# Side-chain changes in a minibinder against a HEPN AbiU2-like protein

The target is a HEPN AbiU2-like domain-containing protein from Enterobacterales.

Target sequence: MDASYIRSIENTMMCLATFSRSINSFYALSDNLQYLDYGTGNLVPYQNICNALISDAAINWCKVFGSNNESTHWKYSIDDHEDFRSILFDEIGLTNAEFTAYWKKMTDFRSNIIAHFNYDFFLEGSTPEFDTAIAAACSAHKYLRKHLPAGVNYTGPTDLKVYGQDVGRAVLNKIIL

Starting minibinder, the first working design: NHPKKIQYFMQLQLAYILAGQGEYEKAEKLAEQTLKDIRDEPEKDPAMDQMAKQFLAYVRSLM

Co-folded model of the target and the binder:
Amino acid sequence: MDASYIRSIENTMMCLATFSRSINSFYALSDNLQYLDYGTGNLVPYQNICNALISDAAINWCKVFGSNNESTHWKYSIDDHEDFRSILFDEIGLTNAEFTAYWKKMTDFRSNIIAHFNYDFFLEGSTPEFDTAIAAACSAHKYLRKHLPAGVNYTGPTDLKVYGQDVGRAVLNKIIL
Amino acid sequence: NHPKKIQYFMQLQLAYILAGQGEYEKAEKLAEQTLKDIRDEPEKDPAMDQMAKQFLAYVRSLM
Repeated sequence: MDASYIRSIENTMMCLATFSRSINSFYALSDNLQYLDYGTGNLVPYQNICNALISDAAINWCKVFGSNNESTHWKYSIDDHEDFRSILFDEIGLTNAEFTAYWKKMTDFRSNIIAHFNYDFFLEGSTPEFDTAIAAACSAHKYLRKHLPAGVNYTGPTDLKVYGQDVGRAVLNKIIL
Repeated sequence: NHPKKIQYFMQLQLAYILAGQGEYEKAEKLAEQTLKDIRDEPEKDPAMDQMAKQFLAYVRSLM
């Protein structure tokens, strides 16, 4: 078994897990800000933390779904590209054209976080919704789990949706105690 | 919901960066618009309102 191929799968899975942790941590914090300010607190530091989590989520999602030049792109970790794409589009409820449009939104968003601060970009409603990103990540993770090569001992998350929810709960429990 | 919330956090991040570059009028306008949009949401979020209001006050203190 090619060690390079095994490492590609592991690295892709790691990016998916990192994405799930960051986006779910963002929602845990941003949905519960009222418990972080007991009437006298300054909420501005949570603004900074939440922005870092959004940025990390976009970066890791794009490492898997973004540029074909990323070594962590799913195409290097999945043999049957057509089978995966068929299952992906079915599970997320989008056509190929719709996913391509979403992909463009996410890759542009990632670029504007890292390289440029385009005033009009953020005012024009160009920020993507992340529910589609979550669904795509969960679909890819499930597919990779199902198609692990024989003899690979995978010790990461078994269900990315449950994993993300558990991480979010753990984050919230630490900050409101 | 969720898409609007992420948009608001990114707008406040841009306002923070603009203020750091000395673009105080642009930062204030962006923070004011973000606060207005948060208040116009059908689902009210007092904590988001407080956070955006606190940030707007910070930007104004630099002007």

Every structure and outcome here is predicted, and none comes from a binding measurement.

## Trial 1: K5Y, Q50N and M51I

Problem: Binder K5, in helix 1, touches target F26 and S30 and forms a salt bridge with D31. In helix 3, Q50 hydrogen-bonds to target D37, and M51 lies against target L43 and Q47. What follows from changing all three?

Solution: The combination is predicted to be severely damaging and is dropped. No reliable bound structure emerges. Tyrosine cannot keep the salt bridge, which may contribute, but the effects cannot be separated.

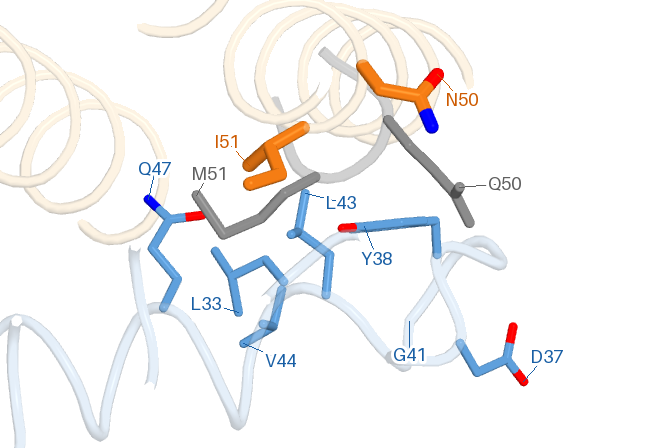
M51I and Q50N near target D37, L43 and Q47, with old side chains gray, new ones orange and target residues blue. The close-ups each come from a single predicted structure, whose polar contacts are dashed; the text follows the consensus of the predictions, so the two can differ.

## Trial 2: I6L

Problem: Binder I6, in helix 1, nestles among target F26, I54, T127 and F130. How does its isomer leucine fare?

Solution: The variant is predicted to bind far more weakly, so I6 stays. The binder cannot be placed with confidence. Since hydrophobicity hardly changes, the pocket probably selects for isoleucine's shape.

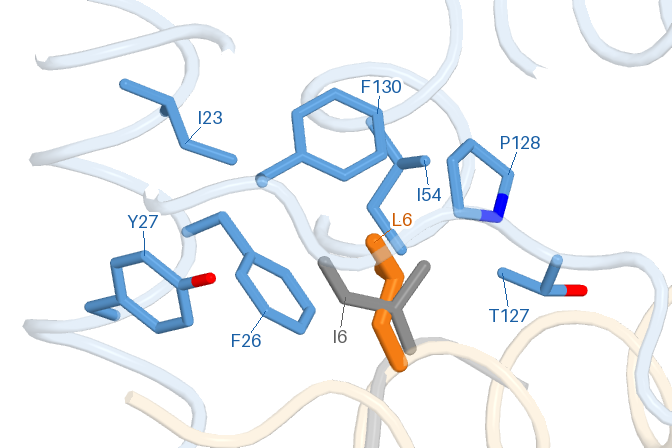
I6L laid onto the earlier design's pose, among target F26, I54, T127 and F130.

## Trial 3: A47L

Problem: Binder A47, in helix 3, rests against target L33 and Q34. What does a larger hydrophobic side chain do?

Solution: Leucine is predicted to be damaging and is not kept. It touches only target Q34, while binder K5 and Q7 lose their hydrogen bonds to the target backbone. The added bulk may shift the whole binder.

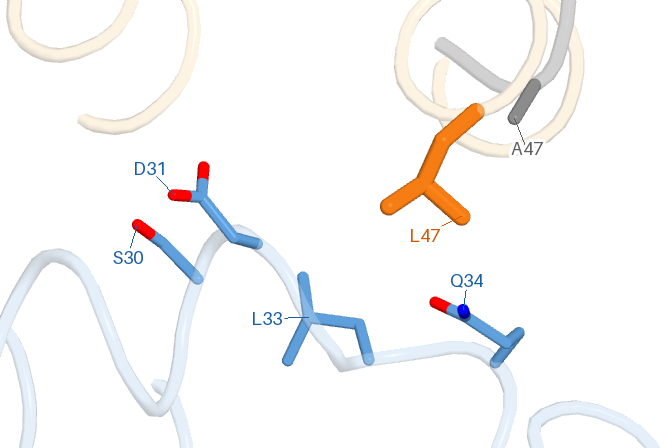
A47L near target L33 and Q34, with the old binder laid onto the new pose.

## Trial 4: K26L and R60K

Problem: Binder K26, in helix 2, grazes target Y119, and R60, in binder helix 3, has no lasting target contact. Do these changes matter?

Solution: The pair is predicted to be tolerated, without gain, and the working design stands. Neither new residue engages the target any further, probably because both lie outside the main interface.

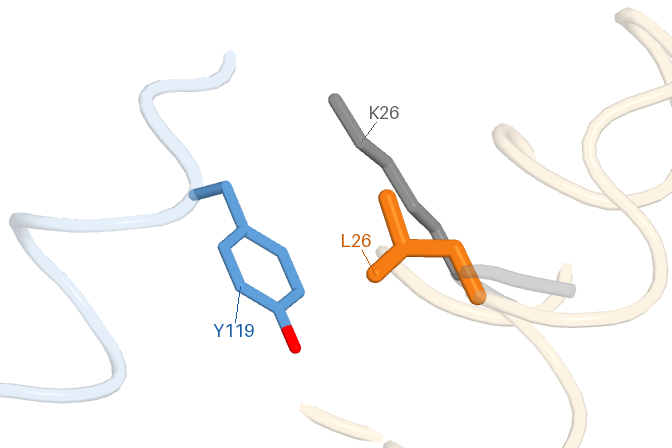
K26L beside target Y119.

## Trial 5: Q7E and A47V

Problem: Binder Q7, in helix 1, hydrogen-bonds to the backbone of target F122 and touches T127. Binder A47 meets target L33 and Q34. How do glutamate and valine compare?

Solution: Weaker binding is predicted, and neither is adopted. Binder V47 keeps alanine's partners, but E7 retains only target T127, as a carboxylate cannot donate a hydrogen bond. That loss, valine's bulk or both may be responsible.

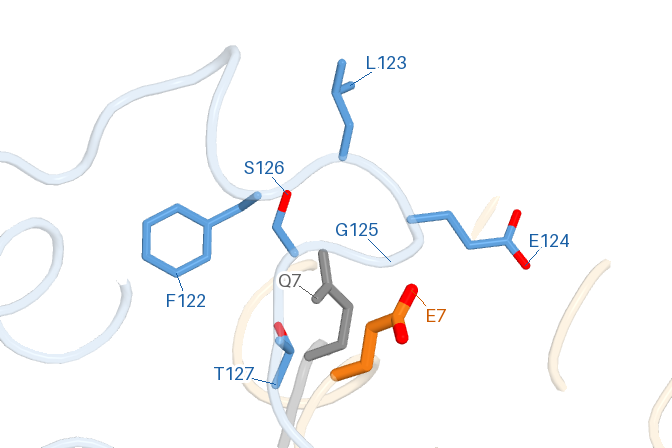
Q7E near target F122 and T127.

## Trial 6: P3S and I6F

Problem: In helix 1, binder P3 touches target E129, and I6 fills the pocket beside target F26 and F130. What happens with serine and an aromatic ring?

Solution: Together they are predicted to be severely damaging and are discarded. The bound arrangement becomes uncertain. Phenylalanine plausibly misfits a pocket that disfavors even leucine, although P3S may contribute.

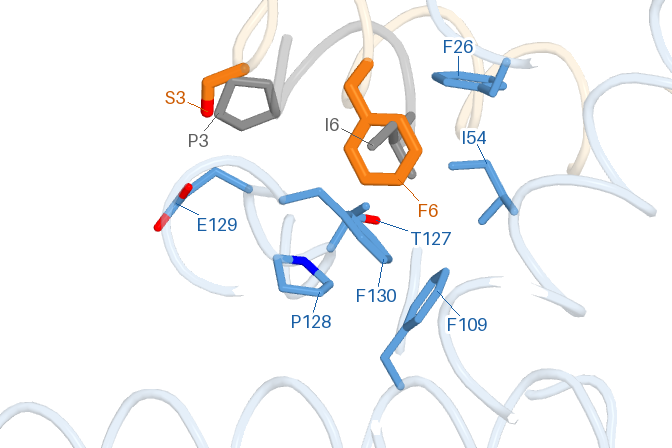
I6F and P3S near target F26, I54, E129 and F130.

## Trial 7: Q13E

Problem: Binder Q13, in helix 1, touches and hydrogen-bonds to target N51. What does a negative charge do here?

Solution: The change is predicted to be tolerated but brings no advantage, so Q13 remains. Glutamate keeps both interactions, probably because it too can accept a hydrogen bond from the target's asparagine.

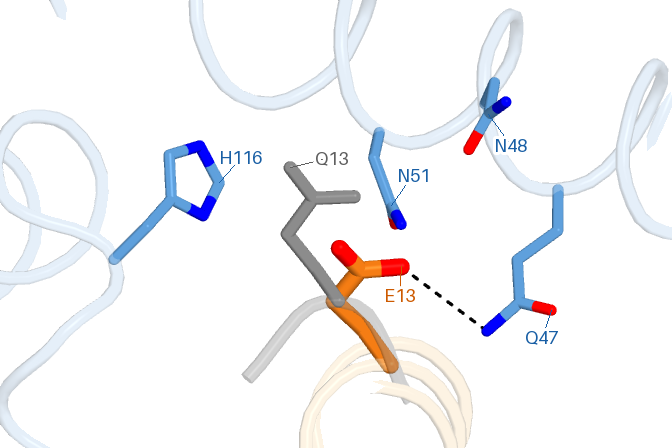
Q13E near target Q47, N51 and H116.

## Trial 8: H2F, L14M and K29Y

Problem: In binder helix 1, H2 touches target Y27, and L14 lies against target F117, Y119 and F122. In helix 2, K29 only brushes target Y119. How does the triple change fare?

Solution: Predicted binding is about the same, and the working design is retained. Binder F2 and M14 keep the old partners, and Y29 reaches target L123. Binder Q11 replaces Q7 in bonding to target F122, while Q50 loses its bond to target D37. Gains and losses may cancel.

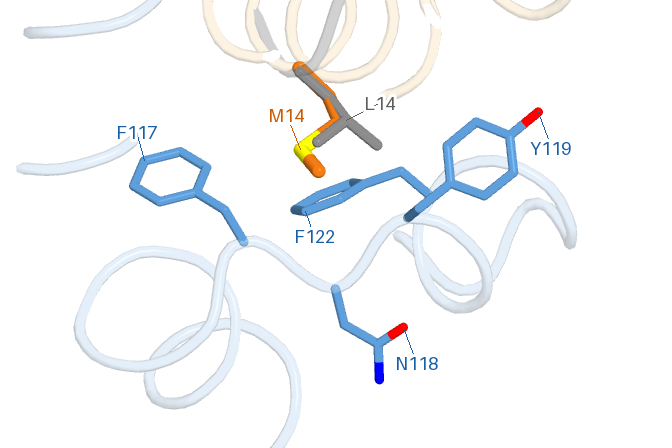
L14M against target F117, Y119 and F122.

## Trial 9: A47E

Problem: Binder A47 offers target L33 and Q34 only a methyl group. What about a longer, charged side chain?

Solution: Glutamate is predicted to be damaging, so alanine stays. It forms hydrogen bonds with target L33 and Q34, yet binder Q7 and F9 lose theirs to target F122 and N51. As with leucine, accommodating a larger residue seems to unsettle helix 1.

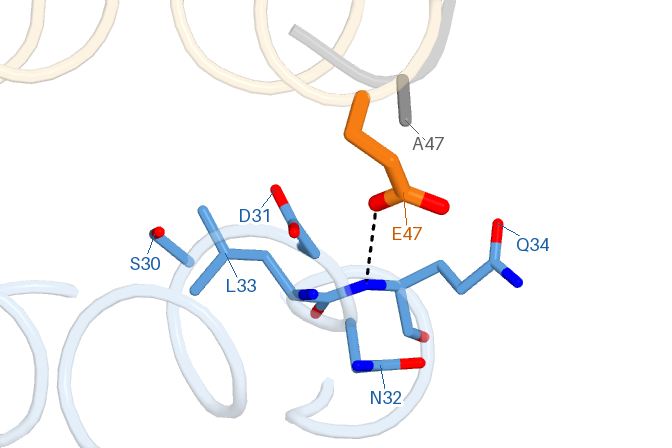
A47E near target D31, L33 and Q34, with the old binder laid onto the new pose.

## Trial 10: K5Q, M10R and F55L

Problem: Binder K5 pairs with target D31, and M10, in helix 1, sits among target I54, F109, I113 and F122. Binder F55, in helix 3, skims target V44 and Q47. What do the replacements do?

Solution: This variant is predicted to bind more weakly and is set aside. The salt bridge becomes a hydrogen bond, binder R10 misses target I54 and I113, and binder L55 makes no lasting contact. A charge probably suits that hydrophobic patch poorly, though its effect is not isolated.

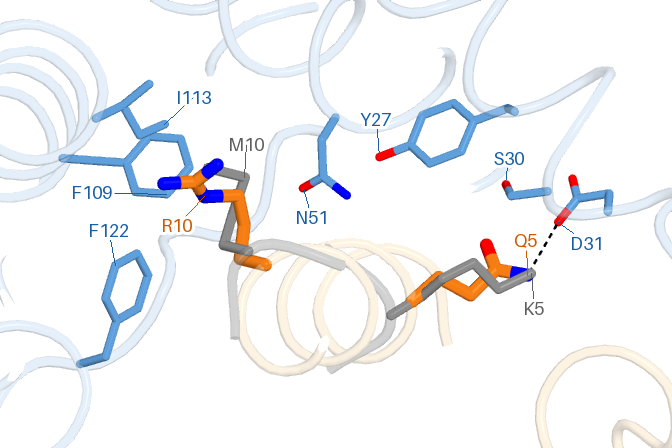
M10R and K5Q near target D31, F109, I113 and F122.

## Trial 11: K5Q

Problem: Besides its salt bridge to target D31, binder K5 lies along target F26 and S30 and bonds to the S30 backbone. What does glutamine do alone?

Solution: The single change is predicted to be damaging, and K5 is kept. Glutamine hydrogen-bonds to target S30 and D31 but loses the packing and charge pairing. Lysine's positive tip and long hydrocarbon stem may both matter.

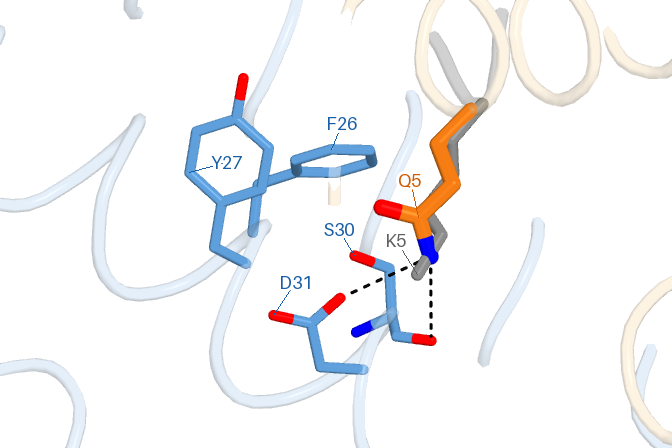
K5Q near target F26, S30 and D31.

## Trial 12: P3R, I6K and Q50I

Problem: Binder P3 meets target E129, I6 occupies the pocket by target F26, and Q50 contacts target D37 and L43. What comes of two positive charges and an isoleucine?

Solution: Far weaker binding is predicted, and all three are dropped. There is no dependable model of the complex. Burying lysine in a hydrophobic pocket is a likely cost, though the other changes may add to it.

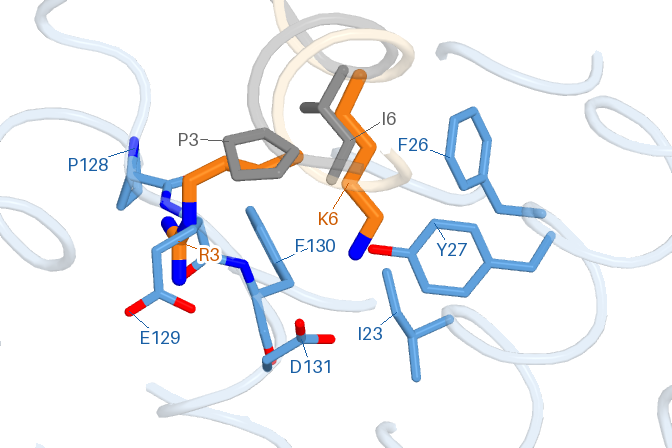
I6K and P3R laid onto the earlier design's pose, near target F26, E129 and F130.

## Trial 13: Q7F, F9I and L12I

Problem: Along binder helix 1, Q7 bonds to target F122, F9 spans target F26, S30, Q47, C50 and I54, and L12 touches target Q47. How do these hydrophobic replacements fare?

Solution: The set is predicted to be severely damaging and is rejected. No binding position is clearly defined. Losing the broad ring of binder F9 or the amide of Q7 could explain this, but no single change can be blamed.

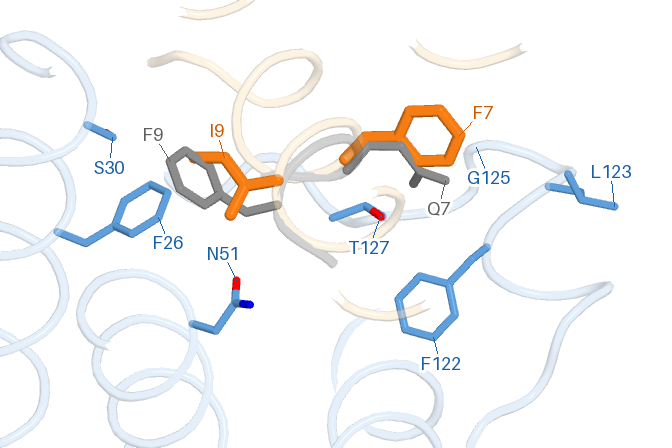
F9I and Q7F near target F26, S30, F122 and T127.

## Trial 14: L14Q

Problem: Binder L14 lies against the aromatic target residues F117, Y119 and F122. What happens when it turns polar?

Solution: Glutamine is predicted to be advantageous and enters the working design. It touches only target F117. Binder Q7 gains packing against target F122, while L18 loses target Y119 and Q50 loses its bond to target D37. These contacts do not readily explain the gain.

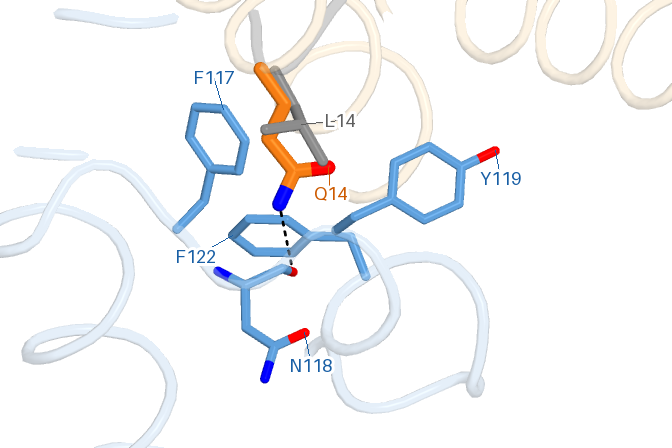
L14Q beside target F117, Y119 and F122.

## Trial 15: P3Q and A47S

Problem: Binder P3 touches target E129, and A47 touches target L33 and Q34. What do uncharged polar residues do at these sites?

Solution: The variant is predicted to bind more tightly, and both changes carry forward. Binder Q3 lies along the target loop from T127 to E129 and hydrogen-bonds to the T127 backbone. Binder S47 bonds to the backbone of target Q34, and Q7 gains a bond to target T127. These bonds may help, but neither change is tested alone.

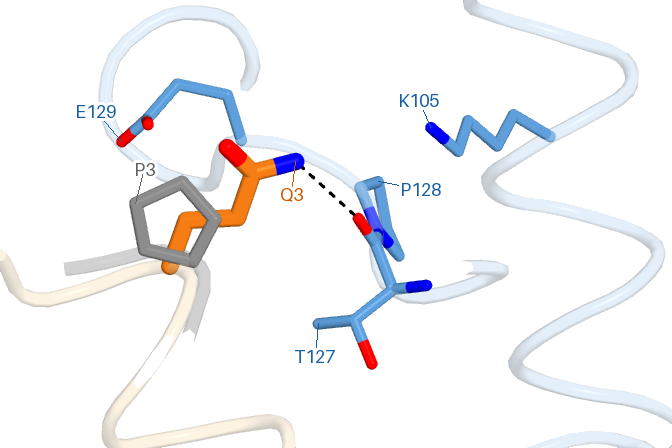
P3Q beside target T127, P128 and E129.

## Trial 16: F9Y and M10W

Problem: Binder F9 contacts a target patch including F26, C50 and I54, while binder M10 meets target I54, F109, I113 and F122. What does enlarging both do?

Solution: The pair is predicted to be damaging, leaving the working design unchanged. Both new residues lose target I54, and W10 also gives up target I113 while reaching F121 and T127. The larger rings probably seat less deeply.

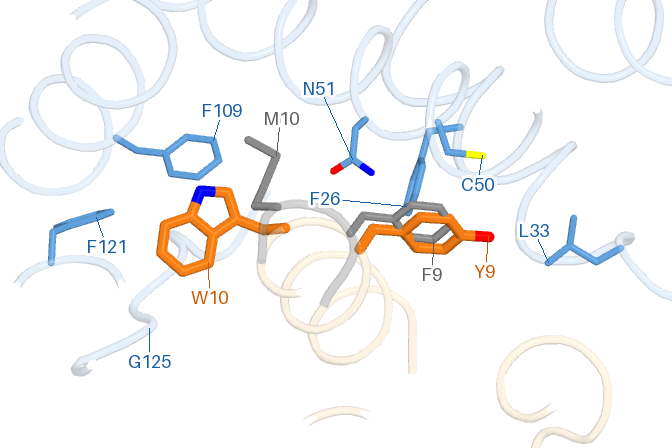
F9Y and M10W near target F26, C50, F109 and F121.

## Trial 17: Q21K, S47A and F55A

Problem: Binder Q21, in helix 1, has no lasting target contact. S47 touches target L33 and bonds to Q34, and binder F55 now rests on target Q47. What follows from a lysine and two alanines?

Solution: Tighter binding is predicted, and all three are adopted. Binder K21 grazes target H116, A47 keeps only target L33, and A55 makes no lasting contact. Binder Q54 gains a hydrogen bond to target N42. Helix 3 may settle differently, but the contacts do not show which change helps.

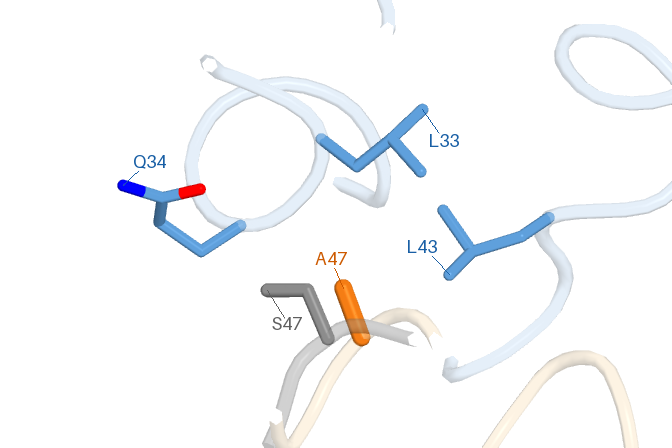
S47A near target L33, Q34 and L43.

## The final design

The best design is that of trial 17, which is predicted to bind far more tightly than the start. It carries P3Q, L14Q, Q21K and F55A, with position 47 back at alanine.

Final sequence: NHQKKIQYFMQLQQAYILAGKGEYEKAEKLAEQTLKDIRDEPEKDPAMDQMAKQALAYVRSLM

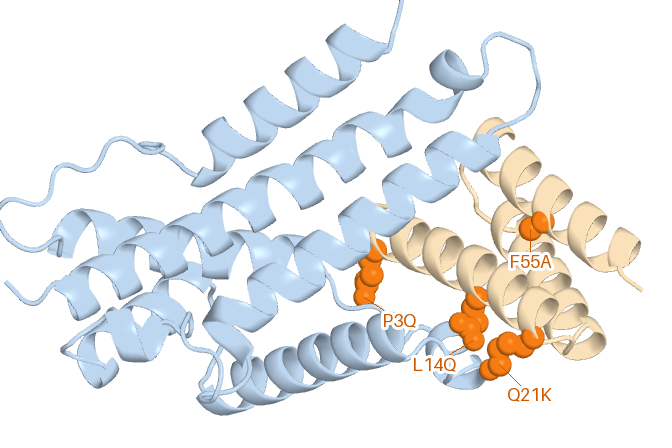
The final complex, with the target pale blue, the binder pale orange and side chains that differ from the start as orange spheres.

## What this target wants from a binder

The predictions favor a closely fitted hydrophobic core on binder helix 1: I6 against target F26 and F130, F9 against target C50 and I54, and M10 against target F109 and I113. The case for isoleucine is clearest, since even leucine is strongly disfavored. F9 and M10 are changed only in combinations, so their individual requirements are less certain.

Around this core, the predictions favor binder K5 paired with target D31, and glutamine over leucine at position 14. Combined changes also support Q3 and Q7, whose amides bond to the target backbone at T127 and F122. Position 13 accepts glutamine or glutamate. In helix 3, Q50, M51 and Q54 meet the target around L43, position 47 does best as alanine or serine, and position 55 appears to need no aromatic ring.

The predictions argue against reshaping or charging the core, removing the lysine at position 5, and placing a large residue at position 47, where even new hydrogen bonds come with losses along helix 1.